The target was a type II toxin-antitoxin system HicB family antitoxin from unclassified Boseongicola, possibly a single domain of it.

Target sequence: MPDSFGYPAEITLDEDGRHVVTIPDFGWGATDGATLAEALAEARDLLRELIAGAMREARSLPDPSAPSGQQVLVVPPVQIALKAAFYEAFAGQACRGAASLASSASLRAKCGPC

Starting minibinder sequence: MSEKYSKRLKKILDLFGKEGGSEEKAIKFLRLFRNLMFEVKKELGVSKKEFIKFFRDVLDSEDIDPNTRKFFKKFLKEME

Structure prediction before any mutation:
Amino acid sequence: MPDSFGYPAEITLDEDGRHVVTIPDFGWGATDGATLAEALAEARDLLRELIAGAMREARSLPDPSAPSGQQVLVVPPVQIALKAAFYEAFAGQACRGAASLASSASLRAKCGPC
Amino acid sequence: MSEKYSKRLKKILDLFGKEGGSEEKAIKFLRLFRNLMFEVKKELGVSKKEFIKFFRDVLDSEDIDPNTRKFFKKFLKEME
């Protein structure tokens, strides 16, 4: 069963009344918003950054979990999602090589297309 | 690449052209696109270069929305 690019986000109120957002499938990263609507917008940007970071580091994208409890499904911007689909299909051909070279010499490695 | 995958890609591209910024349609488009990529990897074993050529052939030979064609030609150039 193929997966969507939607990942469950966990949104919790902290003691200051801010809406803190994490995306547990990635295991790191957080953002927040003053309102739920702002937190959801920030969640979309957080997901974009998490996907871009994983691809930059030549790591596999985690499989999306089903939302549970009060989790909300978040979908990334279309441009990064398209790049991620290519990355998932062809990572061994392009991104692995770029990540290896970036660690050795070149200033800014070209991982963007991956 | 079989005619099956050409027609499937055409359908996905048509959905993209009708997207209009709707989050619901974007989710459906992305799901179908990711599923296609998964099947291409799993069942056909084609290279990235071969897939890009296939994609360009569909963009050039099908009745594709001009904005969709322009977007994906630029996208494919970035993925080379």

All structures and binding effects described here were computed, and none were measured.

## Mutant 1

Introducing R34K/K41D/F75W caused a large decline in predicted binding. No reliable complex was modelled, leaving the cause unresolved. In the parent, here the starting design, binder Arg34 had hydrogen-bonded to the backbone of target Asp3 and Ser4 and formed a salt bridge with Glu88. Binder Lys41 had touched target Ala89, and binder Phe75 had rested on target Leu82, Lys83 and Phe86.

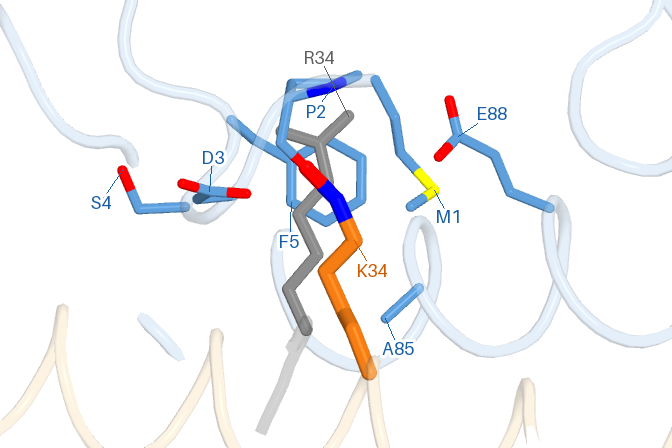
R34K near target Asp3, Ser4 and Glu88, with the old side chain gray, the new one orange and target residues blue. The close-ups each come from a single predicted structure, whose polar contacts are dashed; the text counts only contacts that most of the models share.

## Mutant 2

The predicted effect of R34L/F51Y/F75M on binding, judged against the parent, was a reduction. Binder Leu34 lay against target Phe5 and Ala85 but could not supply arginine's hydrogen bonds or salt bridge. Binder Tyr51 preserved the earlier packing, whereas Met75 lost target Lys83. New contacts elsewhere apparently did not compensate.

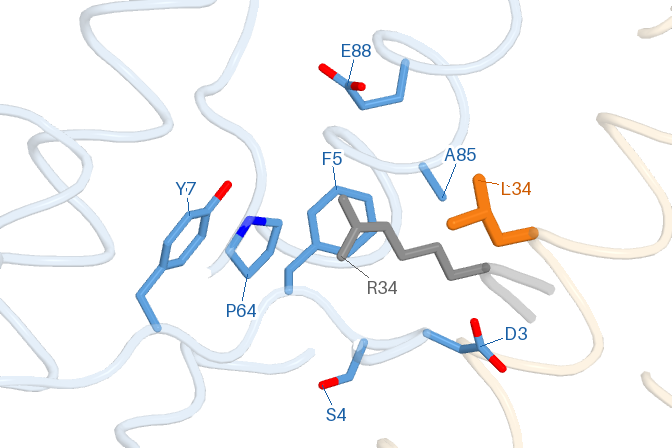
R34L with target Phe5, Ala85 and Glu88.

## Mutant 3

M37L/K48Q yielded a binder predicted to hold the target more tightly. In binder helix 2, Leu37 retained methionine's contacts with target Ala85, Phe86, Ala89 and Phe90, perhaps benefiting from lower flexibility. In helix 3, the uncharged Gln48 reached target Phe86 as well as Phe90. Binder Arg34 also gained a hydrogen bond to the backbone of target Pro2. This mutant became the parent.

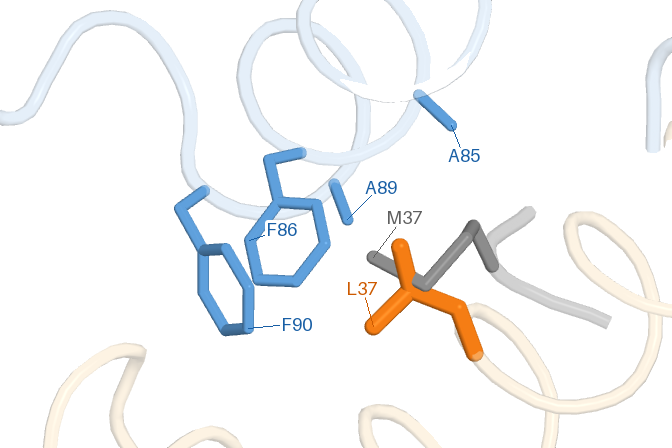
M37L with target Ala85, Phe86, Ala89 and Phe90.

## Mutant 4

Relative to the parent, E23L/F38Y/M79A weakened the predicted interaction. Binder Leu23 settled against target Val75, but Tyr38 lost phenylalanine's contacts with target Met1, Glu88 and Ala89. Binder Ala79 was presumably too short to reach target Lys83 and Phe86 as methionine had.

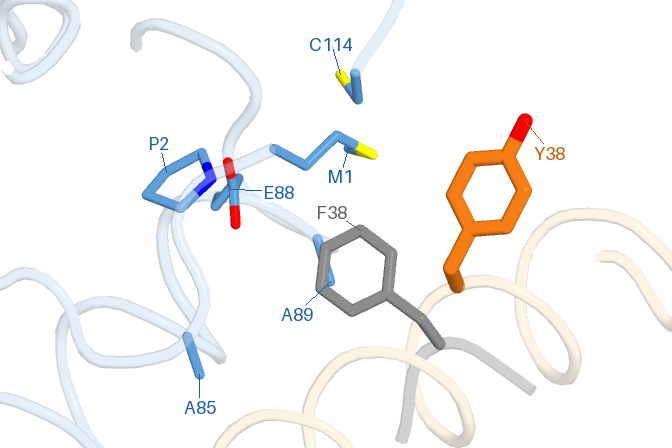
F38Y near target Met1, Glu88 and Ala89.

## Mutant 5

In the F33M/V46P/Q48L mutant, predicted recognition of the target was poorer than in the parent. Binder Phe33 had spanned target Leu82, Ala85 and Phe86, whereas methionine kept only Leu82, suggesting that the broad ring mattered. Binder Leu48 lost target Phe86, and loop position 46 remained peripheral.

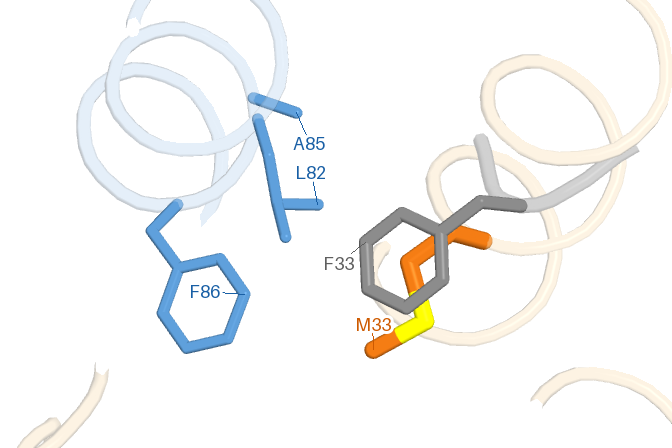
F33M with target Leu82, Ala85 and Phe86.

## Mutant 6

With I52M/F71I/F75L, modelled binding appeared diminished. Binder Met52 gained packing against target Phe86, but in helix 4, Ile71 lost target Leu82 and Leu75 retained only that residue. The smaller side chains probably covered the target helix less well than the rings had.

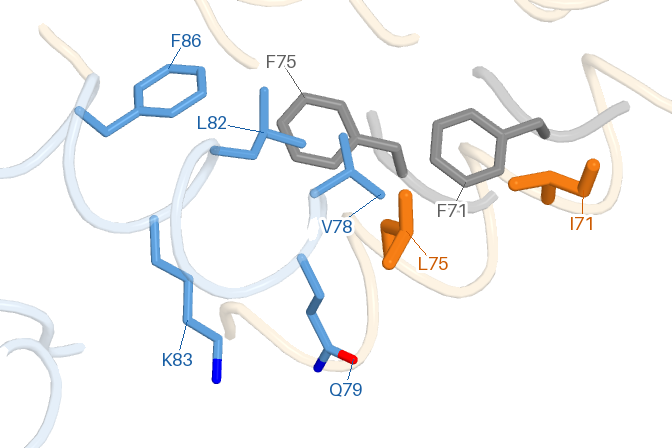
F75L and F71I near target Leu82, Lys83 and Phe86.

## Mutant 7

Introducing Q48L/F75L brought a decline in predicted binding. Binder Leu48 kept glutamine's contacts this time, but Leu75 again fell short of target Phe86, and Leu37 lost target Phe90. This was consistent with a need for phenylalanine's reach at position 75.

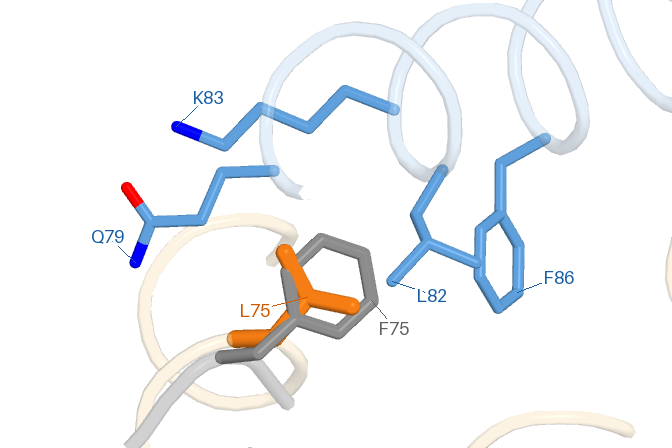
F75L with target Leu82, Lys83 and Phe86.

## Mutant 8

The effect of F33V/S47F on computed binding was a reduction. Like methionine, valine at binder position 33 touched only target Leu82, and neighbouring Leu37 lost target Ala89. A new contact between binder Phe47 and target Gln93 apparently could not offset the thinner central packing.

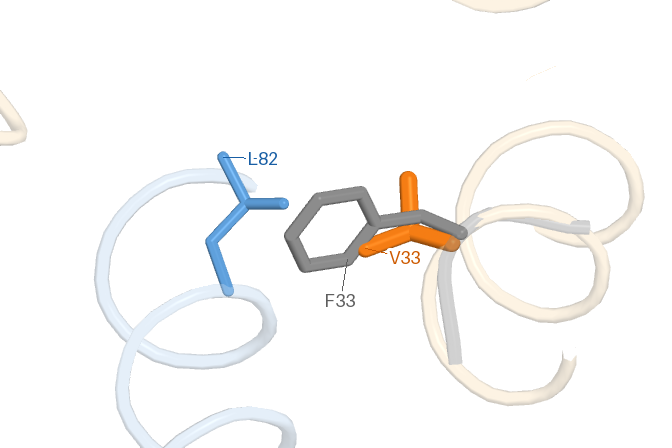
F33V beside target Leu82, with the old binder laid onto the new pose.

## Mutant 9

F29H/R31G/F51W yielded a far looser predicted binder, with no dependable placement on the target. Binder Phe29 had covered target Val78 and Leu82, Phe51 had met target Phe86, and Arg31 had only grazed target Asp3. A polar ring on a hydrophobic patch, a helix-weakening glycine and a bulky indole were all plausible causes.

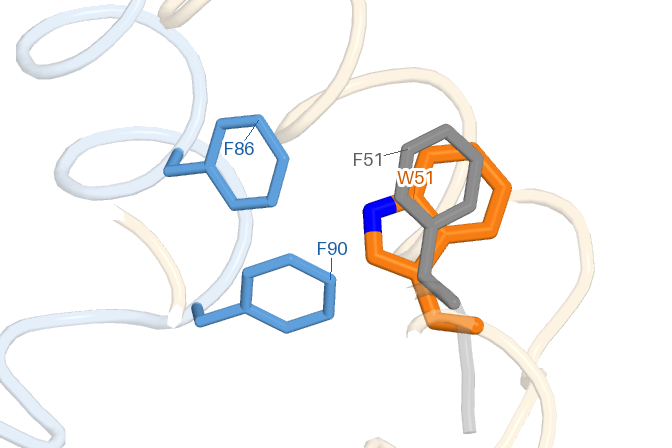
F51W near target Phe86 and Phe90, with the mutant laid onto the parent's pose.

## Mutant 10

Relative to the parent, E23R/I27L/F38L strengthened the predicted interaction. Binder Glu23 had scarcely reached target Val75; the longer arginine lay against it and hydrogen-bonded to the backbone of target Leu73, a possible source of the gain. Binder Leu27 kept target Val75, while Leu38 retained target Glu88 and Ala89 without Met1. All three mutations were carried forward.

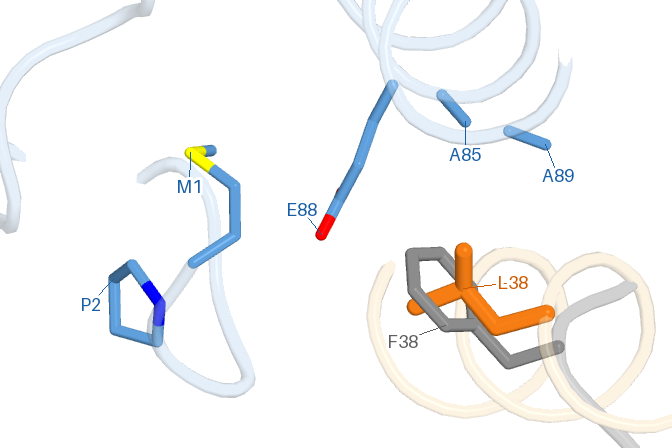
F38L near target Met1, Glu88 and Ala89.

## Mutant 11

In the A26Y/M79E mutant, predicted recognition about equalled that of the parent, which was retained. Where alanine had hardly made contact, binder Tyr26 covered target Val75 and Val78 and hydrogen-bonded to the backbone of Pro76 and Val78. Binder Glu79 traded methionine's packing on target Lys83 and Phe86 for a salt bridge with Lys83. Gain and loss may have cancelled.

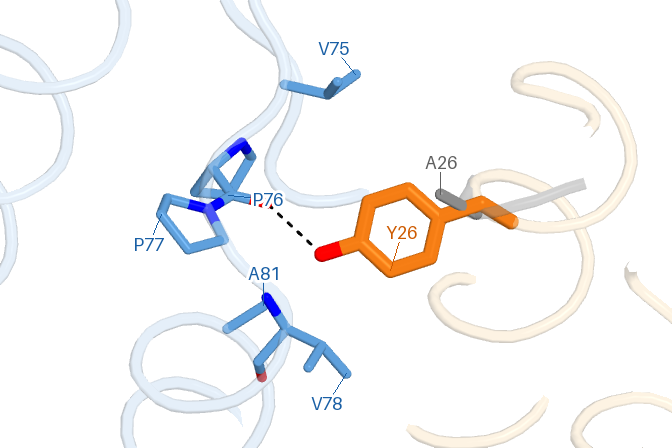
A26Y with target Val75, Pro76 and Val78.

## Mutant 12

With E19I/A26Y/S47D, modelled binding appeared enhanced, and this mutant became the parent. Binder Tyr26 repeated its packing and hydrogen bonds, now with Met79 intact. In the binder's loops, position 19 still made no lasting contact and position 47 only brushed target Phe90. Tyrosine was thus the likeliest contributor, although it was never tested alone.

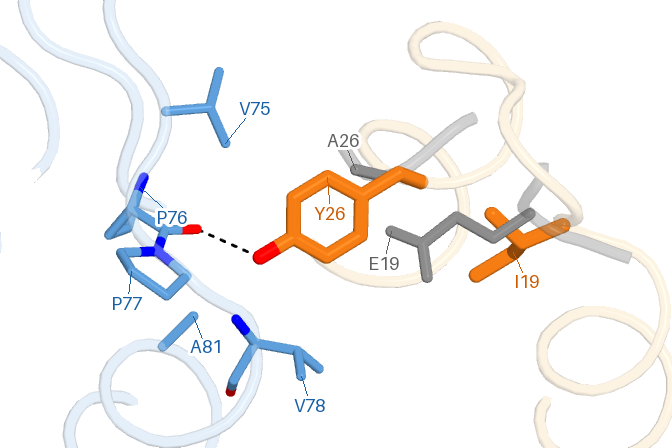
A26Y and E19I, with target Val75, Pro76 and Val78.

## Mutant 13

Introducing the reversions R23E/Y26A/D47S lowered predicted binding. Binder Glu23 touched target Val75 but lacked the hydrogen bond to Leu73, and Ala26 gave up tyrosine's hydrogen bonds and most of its packing. Position 47 stayed marginal, so the result supported a role for these backbone anchors.

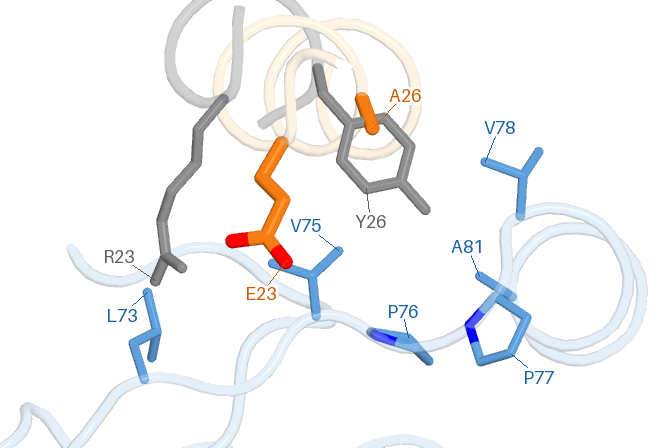
Y26A and R23E with target Leu73, Val75, Pro76 and Val78.

## Mutant 14

The predicted effect of L30I/F33H/F75Y on binding was a large reduction, and no credible complex emerged. Binder Leu30 had contacted target Ser4 and Ala81, while Phe33 and Phe75 had shared target Leu82 and Phe86. Polar groups on those rings may have been costly to bury, and the β-branched isoleucine may have suited the helix less.

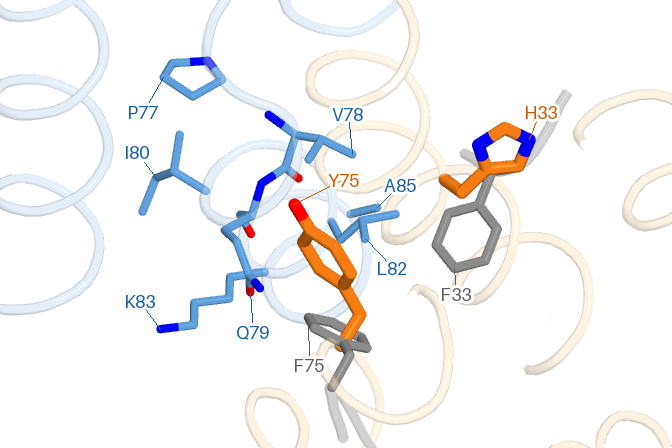
F33H and F75Y near target Leu82, Lys83 and Ala85, with the mutant laid onto the parent's pose.

## Mutant 15

F33S/V46Q/F72I yielded a much looser predicted binder whose position was uncertain. Binder Phe33 and Phe72 had both pressed on target Leu82, whereas Val46 had been peripheral. Removing both rings, one for a small polar serine, probably hollowed out the hydrophobic centre.

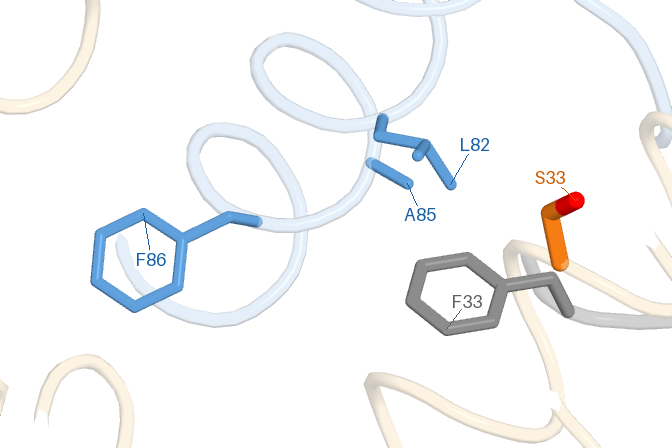
F33S near target Leu82, Ala85 and Phe86.

## Mutant 16

Relative to the parent, R34Y/L37K/F55T made the predicted interaction far weaker, with no trustworthy geometry to inspect. Tyrosine could not replace the salt bridge from binder Arg34 to target Glu88, and Lys37 would have put a charge on the nonpolar patch that leucine had covered. Binder Phe55 had only skimmed target Phe86 but may have supported the fold.

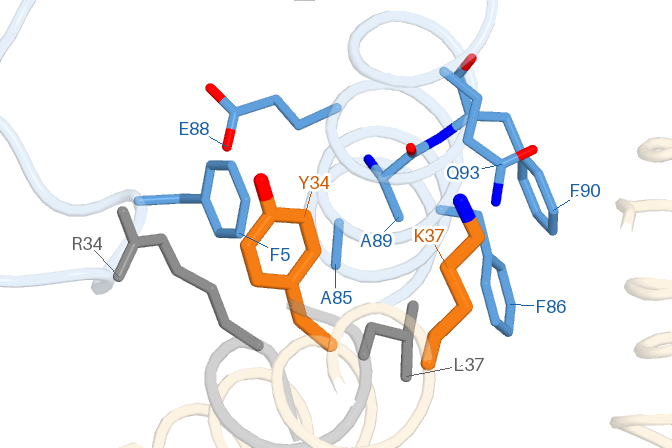
R34Y and L37K near target Phe86, Glu88 and Phe90.

## Mutant 17

In the L30Y/V46E/F75H mutant, predicted recognition was far poorer than in the parent, and the complex was not reliably modelled. Binder Tyr30 may have crowded target Ser4 and Ala81, where leucine had fitted, while His75 offered less hydrophobic surface to target Leu82 and Phe86. Binder Val46 had contributed little contact.

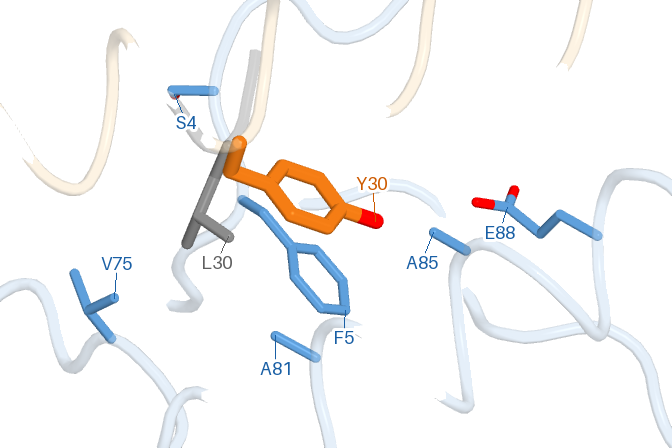
L30Y near target Ser4 and Ala81.

## Final design

The best design was mutant 12, carrying E19I/E23R/A26Y/I27L/M37L/F38L/S47D/K48Q. It had a confidently modelled interface and was predicted to bind far better than the starting design.

Final sequence: MSEKYSKRLKKILDLFGKIGGSREKYLKFLRLFRNLLLEVKKELGVDQKEFIKFFRDVLDSEDIDPNTRKFFKKFLKEME

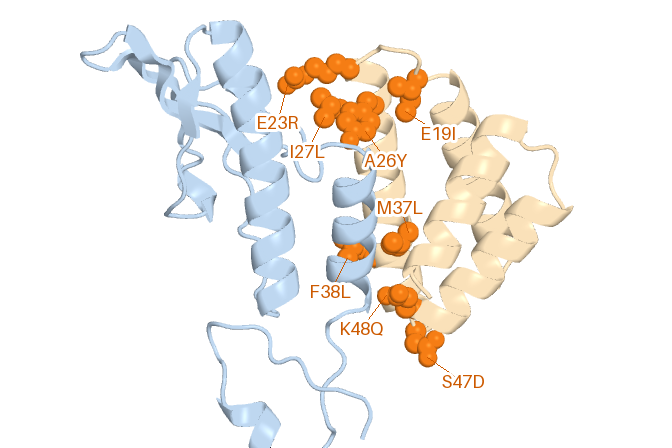
The final complex, with the target pale blue, the binder pale orange and side chains that differ from the start as orange spheres.

The predictions favored hydrophobic coverage of the target helix from Val78 to Phe90, although mutations were always combined and individual roles were inferred. Binder Phe33 and Phe75 spanned target Leu82 and Phe86, supported by Phe29, Phe71 and Phe72 around Leu82, and by Leu37, Gln48, Phe51 and Met79 around Phe86. Leucines suited binder positions 27, 30 and 38.

At the edges, the predictions favored long side chains able to make polar contacts: binder Arg34 pairing with target Glu88, Arg23 reaching the backbone of target Leu73, and Tyr26 both covering target Val75 and Val78 and hydrogen-bonding to the adjacent backbone. They disfavored designs that replaced Phe33, Phe75 or Arg34, even conservatively, that shrank other central rings, or that placed polar or charged groups against the target's hydrophobic face.